# Editing a nanobody against acyl carrier protein

The target is acyl carrier protein: MDKDEVFNKIADLVADQFDVDRSKITGDLNFKNDLDADSIDFVEFVLDMEDTFNAEISDEDAEKLNTINEAVDFVMAHQK

The starting nanobody, numbered sequentially along its chain: QVQLVETGGGLVQPGGSLRLSCAASGFRMFFYFMGWARQVPGKGLEWVSYINAWDDATYQDSVKGRFTISRDNAKSTVYLQMNSLKPEDTAVYYCATIMIRRREGSITISWGQGTQVTVSS

Folding the sequences together gives this model.
């Protein structure tokens, strides 16, 4: 999957999980600061990422997921 | 299986400090709220502090400014730094995990065995 495909999948998950307009989603969007969400919502998103990309996200990696671009970069780096 | 083991309790004089540690295993700690509760003699169990996945901490009013919760997910450990201890802080302190799955409408809490803190002259 190329980077644009990964971004689009992650953006779709974010729009659905956080109930946000898909057109407002950019790569620099910060999960904690920009989405009016709590940590419970974020945990659900990380679990949705695991299911979507068939991956297991370690505690260390989950701690680094602050922006949508960082989530994209994680998936790009851990593709099978 | 979730396992929580508390250490660091003991006897300390008023005004003293202790650091409690909770060694956790059997789960990915990032995905849980982690917390400390205490059993004060003659009272029920009460929440002291908890910390969410983003490391935002909440404290009961009586310990704000004196106690600090933190976690180190890489070491699977949660800490409670207790400063300016008072006799009323005497209790058994329990580490806890709290898994909240909002989509499923479930909350699951697991408890450690506890560690005694005694604040006395």
């Amino acid at each position: 999957m190329d980077k644009d495909e990964v971004f689009n999948k992650i953006a779709d998950l974010v729009a659905d999980q956080f109930d946000v307009d898909r057109s407002k989603i950019t790569g620099d969007l910060n999960f904690k600061n920009d989405l009016d969400a709590d940590s419970i919502d974020f945990v659900e998103f990380v679990l949705d990422m695991e299911d979507t990309f068939n991956a297991e996200i370690s505690d260390e990696d989950a701690e680094k997921l602050n922006t949508i671009n960082e989530a994209v970069d994680f998936v790009m780096a851990h593709q099978k | 299986q979730v396992q929580l083991v508390e250490t660091g309790g003991g006897l300390v004089q008023p005004g003293g400090s202790l650091r409690l540690s909770c060694a956790a295993s059997g789960f990915r700690m990032f995905f849980y709220f982690m917390g400390w509760a205490r059993q004060v003699p003659g009272k029920g169990l009460e929440w002291v502090s908890y910390i969410n996945a983003w490391d935002d901490a909440t404290y009961q009013d009586s310990v704000k400014g004196r106690f600090t919760i933190s976690r180190d997910n890489a070491k699977s450990t949660v800490y409670l730094q207790m400063n300016s201890l008072k006799p009323e802080d005497t209790a058994v302190y329990y580490c806890a995990t709290i898994m909240i799955r909002r989509r499923e409408g479930s909350i699951t809490i697991s408890w450690g065995q506890g560690t005694q803190v005694t604040v006395s002259s």

Every structure and binding outcome here is a computed prediction, not a measurement.

## 1. W54F

With W54F in CDR2, predicted binding is about unchanged. The smaller ring still lies against the target's K32, D38, S39 and F42, but no longer reaches the target's F31. The binder's D56 loses its salt bridge to K32, while its R28 picks up contact with the target's E56. The starting design stays.

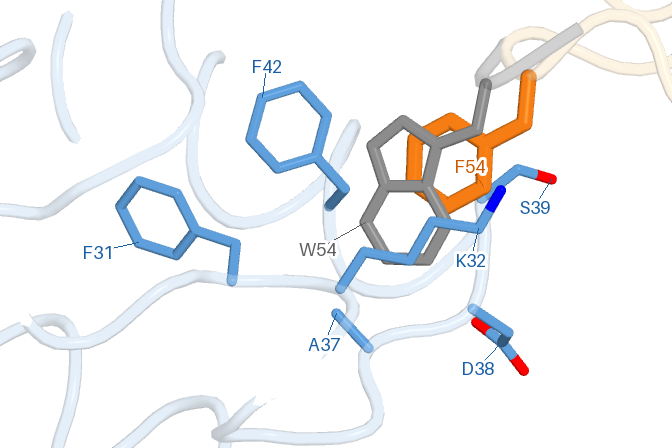
W54F beside target F31, K32, D38, S39 and F42, with the old side chain gray, the new one orange and target residues blue. Only one of the repeated predictions is pictured each time, with dashes for its possible hydrogen bonds; the description keeps to bonds found in a majority of the models.

## 2. R28S, W54Y, R102K

The predicted effect of R28S, W54Y and R102K is strongly unfavorable, and the mutant finds no reliable pose. R28, in CDR1, had formed a salt bridge with the target's E50, which serine cannot do. R102, in CDR3, had bridged the target's D38 and D41, perhaps a harder job for lysine's compact charged tip. Tyrosine adds a hydroxyl at 54. Any of these could be responsible.

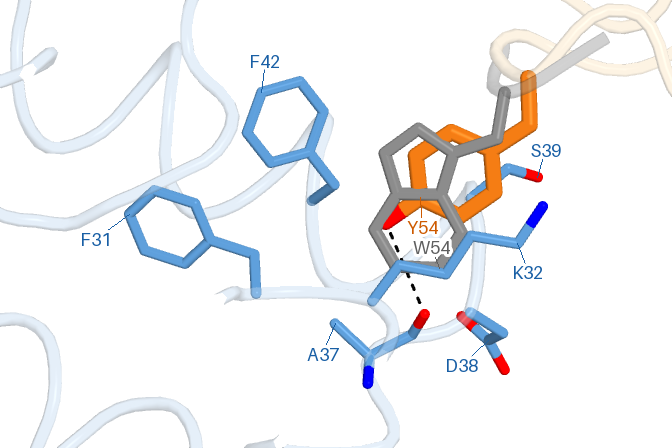
W54Y with target F31, K32, D38, S39 and F42.

## 3. F30N, F31W, R102Y

Modelled together, F30N, F31W and R102Y look like a major downgrade, with no dependable binding position. In CDR1, F30 had covered the target's F42, D59, A62 and E63, and the binder's F31 had rested on V43, V46 and L47. Making one ring a polar amide and enlarging the other may spoil that fit, while tyrosine at 102 gives up a charge that suited its acidic neighbors.

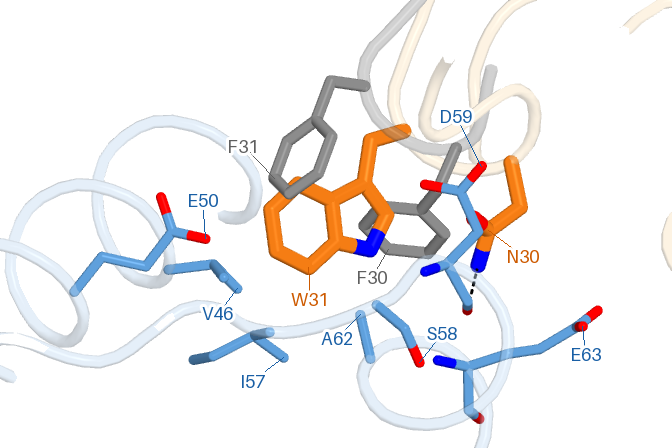
F31W and F30N near target V46, E50, D59, A62 and E63.

## 4. F31I, A53R, R101F

With F31I, A53R and R101F, predicted binding falls sharply and the placement becomes uncertain. Isoleucine swaps a flat ring for a branched chain. In CDR2, a long arginine replaces an alanine that just grazed the target's S39 and V43. In CDR3, phenylalanine might keep R101's contact with the target's L47, but cannot pair with E44. The combination leaves the cause unresolved.

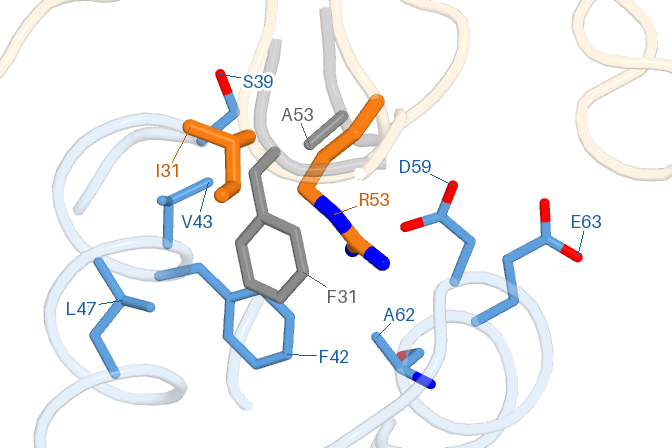
F31I and A53R among target S39, F42, V43 and L47.

## 5. N52D, R103K

For N52D and R103K, the computed effect on binding is favorable. In CDR2, N52 simply leaned on the target's S39, whereas aspartate, a strong hydrogen-bond acceptor, also bonds to it. In CDR3, lysine keeps arginine's hydrogen bond to the target's Q17 and salt bridge to D48, and adds packing against E44. Either edit could supply the gain, and both carry forward in the best design so far.

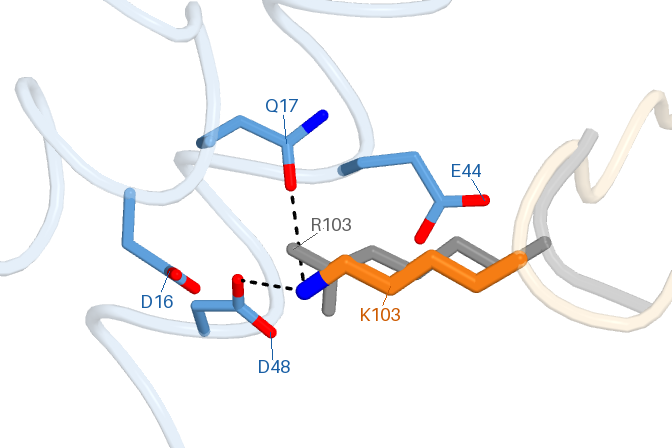
R103K with target D16, Q17, E44 and D48.

## 6. F33Y, D52K, I100L

In silico, F33Y, D52K and I100L look like a large step down. Tyrosine at 33, in CDR1, still meets the target's I40, but leucine at 100, in CDR3, only skims it where isoleucine packed. Reversing the charge at 52 removes the hydrogen bond to S39. Binder D56 also loses its bridge to K32, and K103 its packing on E44. Loosening around S39 and I40 may explain the drop.

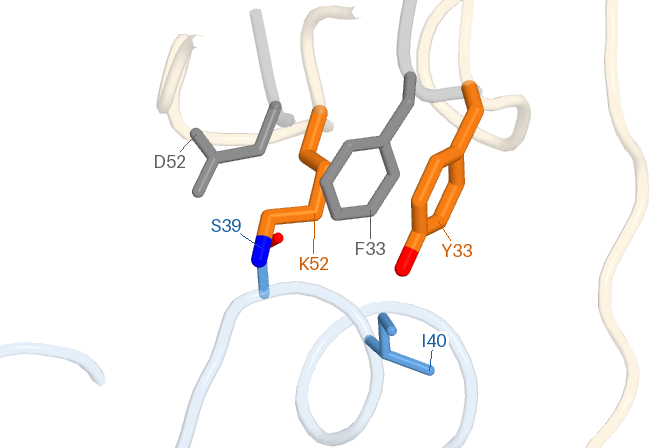
D52K and F33Y beside target S39 and I40.

## 7. F33R

With F33R, modelled binding appears essentially unaffected. Phenylalanine packed against the target's I40, while arginine only brushes I40 and S39. The ring seems dispensable here, though a positive charge near this acidic target might be offsetting its loss. The edit is not kept.

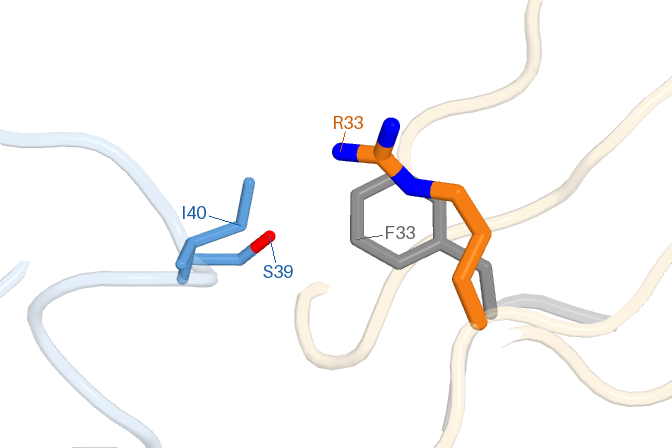
F33R beside target S39 and I40.

## 8. A53S, W54V, R101K

The predicted effect of A53S, W54V and R101K is very unfavorable, and no convincing complex emerges. Valine is probably too small to cover the target surface from K32 to F42 that tryptophan spanned. Serine also adds polarity beside the target's V43, and lysine changes the reach toward E44, so valine cannot take the blame alone.

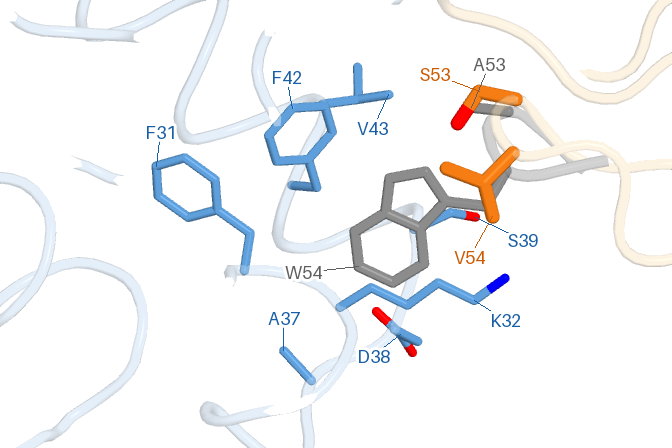
W54V and A53S, laid onto the earlier design's pose, with target K32, D38, S39, F42 and V43.

## 9. R28F

Checked computationally, R28F looks like a downgrade. Arginine paired with the target's E50 and donated a hydrogen bond to the backbone of I57. Phenylalanine can do neither, and lies along target residues E56 to D59 instead. Binder N73 gains contact with D59, but F30, W54 and D56 all lose ground. The new packing apparently cannot repay the lost polar bonds.

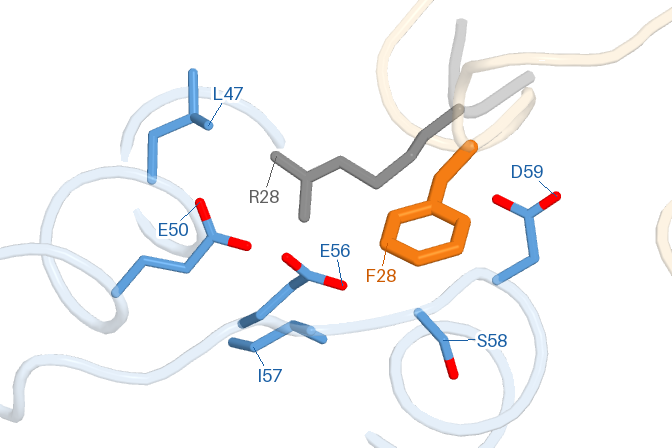
R28F with target E50, E56, I57, S58 and D59.

## 10. F30Q, F33Y

With F30Q and F33Y, predicted binding is greatly diminished. Y33 keeps the contact with the target's I40, but glutamine at 30 touches only D59, leaving F42, A62 and E63 behind. Hydrogen bonds to D59 from the binder's backbone at 29 and 30 disappear, as does the one from framework residue N73 to E63. This points toward the missing F30 ring, without isolating it.

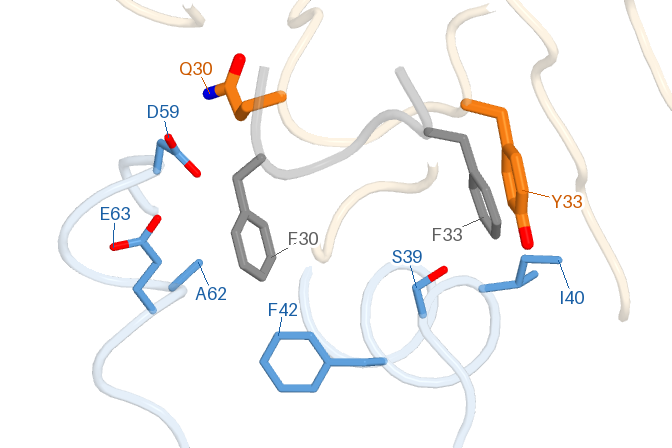
F30Q and F33Y with target I40, F42, D59, A62 and E63.

## 11. A53P, W54F, E104L

A53P, W54F and E104L have a favorable predicted effect. Proline packs against the target's S39 and V43, which alanine hardly reached, and may stiffen CDR2. F54 covers less than tryptophan but holds K32, D38, S39 and F42. Position 104, in CDR3, makes no lasting contact either way, though removing its negative charge could ease repulsion from the acidic target.

Since W54F was neutral earlier, the other edits are likelier sources of the gain. All three join the best design so far.

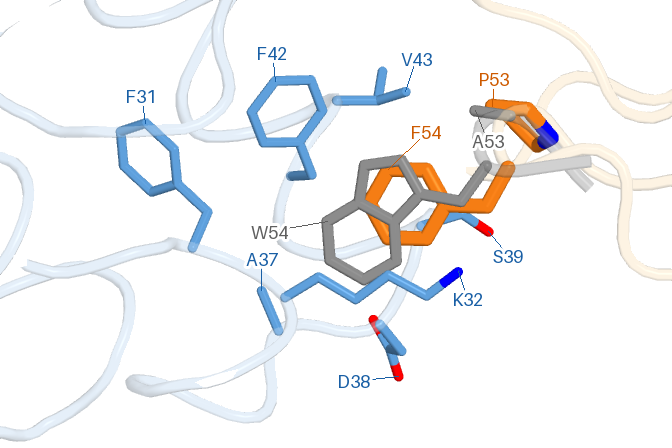
W54F and A53P with target K32, D38, S39, F42 and V43.

## 12. R28N

In the model, R28N looks like a severe downgrade. The short, neutral asparagine loses the bonds to the target's E50 and I57, and only grazes I57 through D59. The backbone hydrogen bonds from binder M29 and F30 to D59 go too, along with N73's bond to E63. R28 seems to hold this whole edge of the interface in place.

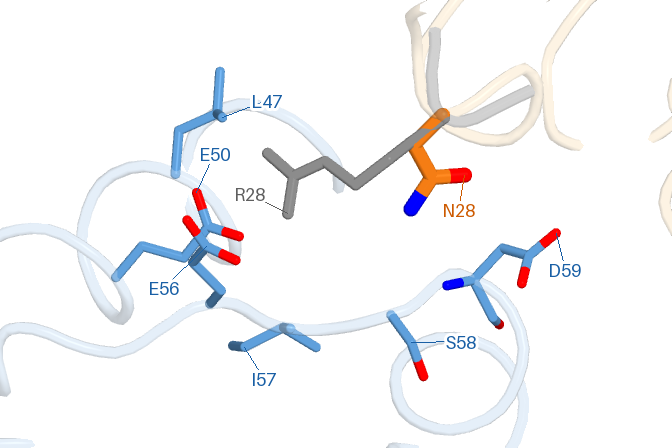
R28N with target E50, I57, S58 and D59.

## 13. F31L, F33E, K103R

With F31L, F33E and K103R, computed binding appears much weaker. Leucine still meets the target's V43 and V46, but glutamate at 33 loses I40 and brings negative charge toward an acidic surface. Arginine at 103 keeps E44 and D48, trading the Q17 hydrogen bond for a salt bridge to D16.

Meanwhile, binder F30 leaves the target's F42 and touches S58, and the backbone bonds to D59 break. That suggests a shifted CDR1, which the extra salt bridge does not make up for.

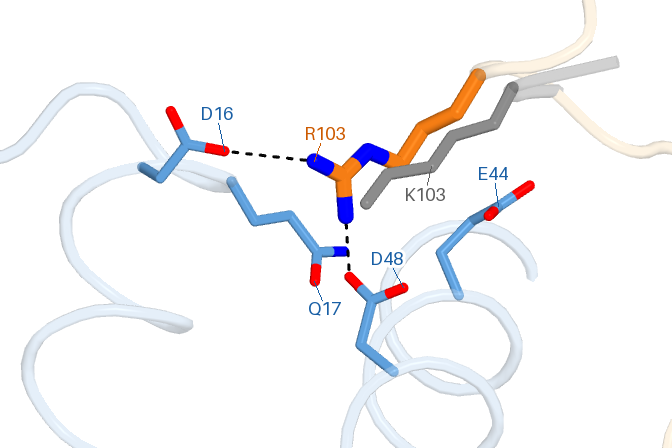
K103R with target D16, Q17, E44 and D48.

## 14. F30H, F33S

The expected effect of F30H and F33S is heavily unfavorable, with no trustworthy pose. Histidine keeps a ring at 30, but a smaller, more polar one that may suit the target's F42 and A62 poorly. Serine removes the bulk that met I40. Position 33 tolerated losing its ring before, so 30 is the stronger suspect.

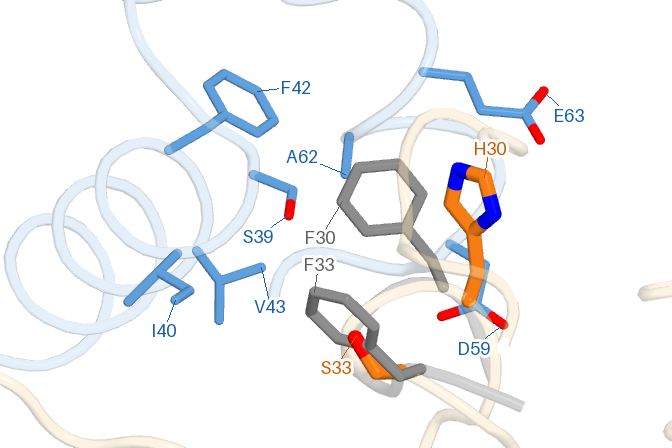
F30H and F33S with target I40, F42, D59, A62 and E63.

## 15. G105Y

Simulated on its own, G105Y looks like a wash. Neither glycine nor tyrosine at this CDR3 position stays in touch with the target, so the added ring seems to have nothing to grip. The best design so far is unchanged.

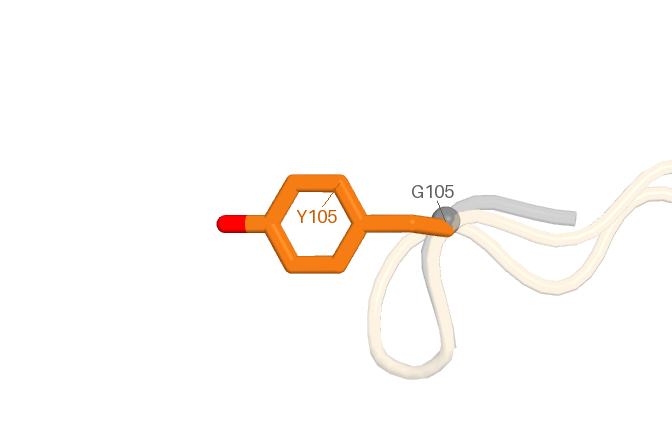
G105Y, with no target residue close enough to draw.

## 16. Y32H

With Y32H in CDR1, predicted binding is enhanced. Neither side chain makes a steady target contact, so direct interactions do not explain the result. The neighboring binder residue F31 does gain packing on the target's A62, hinting that histidine lets the loop settle differently. This mutant becomes the best design so far.

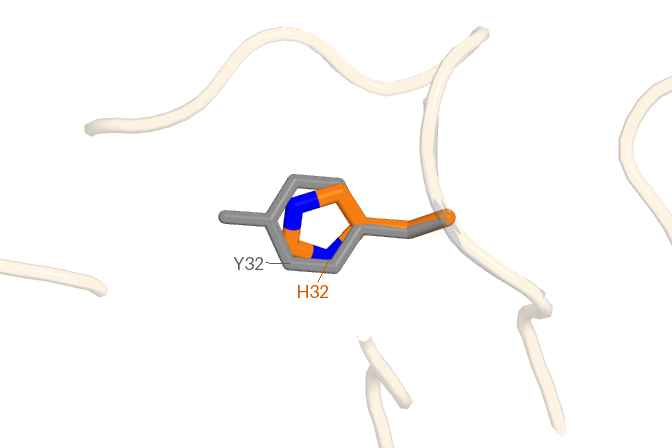
Y32H, with no target residue near enough to be shown.

## 17. R28K, F30L, D56S

For R28K, F30L and D56S, the modelled effect is strongly unfavorable. Lysine preserves arginine's bonds to the target's E50 and I57, and serine, in CDR2, gives up only a faint contact with K32. Leucine at 30 keeps D59 and A62 but loses F42 and E63, and binder F31 slips off A62. The lost F30 ring is again the likeliest cause, though it was not tested alone.

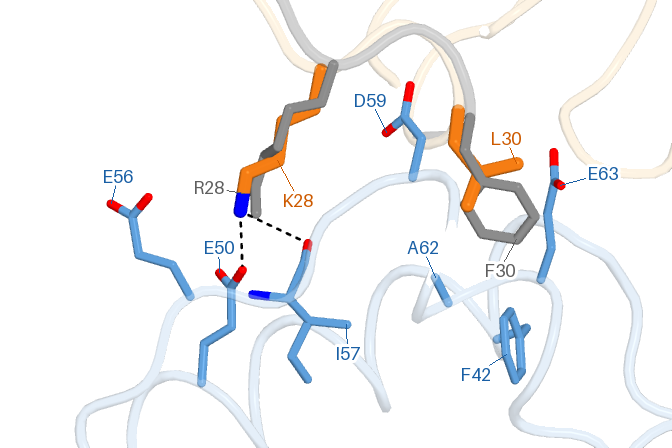
F30L and R28K with target F42, E50, I57, D59, A62 and E63.

## 18. P53I

Checked in silico, P53I looks like a big downgrade. Isoleucine keeps proline's contacts with the target's S39 and V43 and adds F42. Binder F33 gains S39, while F31 loses A62. The contacts do not account for so large a drop. Isoleucine may crowd a tight spot, or CDR2 may miss proline's rigidity. Proline stays.

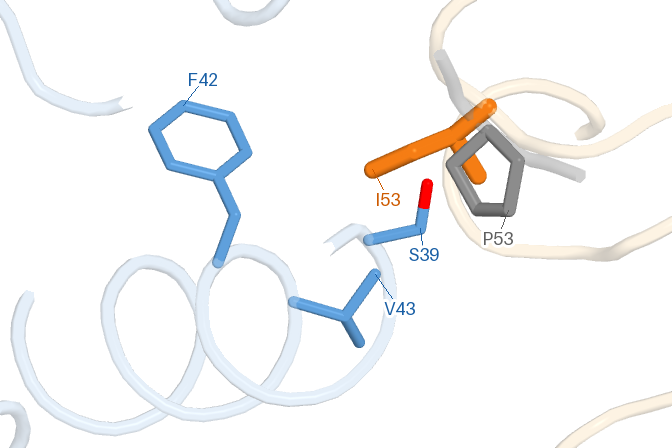
P53I with target S39, F42 and V43.

## What this target wants

The best design overall is mutant 16, which carries Y32H, N52D, A53P, W54F, R103K and E104L and is predicted to bind far better than the start.

Its sequence: QVQLVETGGGLVQPGGSLRLSCAASGFRMFFHFMGWARQVPGKGLEWVSYIDPFDDATYQDSVKGRFTISRDNAKSTVYLQMNSLKPEDTAVYYCATIMIRRKLGSITISWGQGTQVTVSS

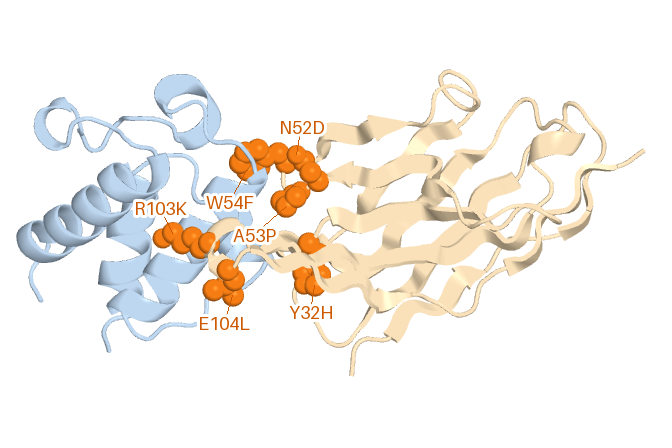
The final complex, with the target pale blue, the binder pale orange and side chains that differ from the start as orange spheres.

The predictions favor a hydrophobic center flanked by positive charges. In CDR1, binder F30 covers the target's F42 and A62, and binder F31 covers V43, V46 and L47. Every replacement of either ring fared badly, though always alongside other edits. Position 28 wants a long, positive side chain that reaches the target's E50 and the I57 backbone, apparently steadying the loop's bonds to D59.

In CDR2, the models favor aspartate at 52 to bond with the target's S39, a compact proline at 53, and phenylalanine or tryptophan at 54. In CDR3, I100 rests on the target's I40, while R101, R102 and K103 pair with D38, D41, E44 and D48. Histidine at 32 seems to help indirectly, and positions 33 and 105 show some tolerance.

The predictions argue against neutral residues at 28, bulk at 53, and giving up the aromatic rings at 30, 31 and 54 or the positive charges in CDR3. Extra contact alone is a poor guide: against this target, it seems to help only when the surrounding loop keeps its fit.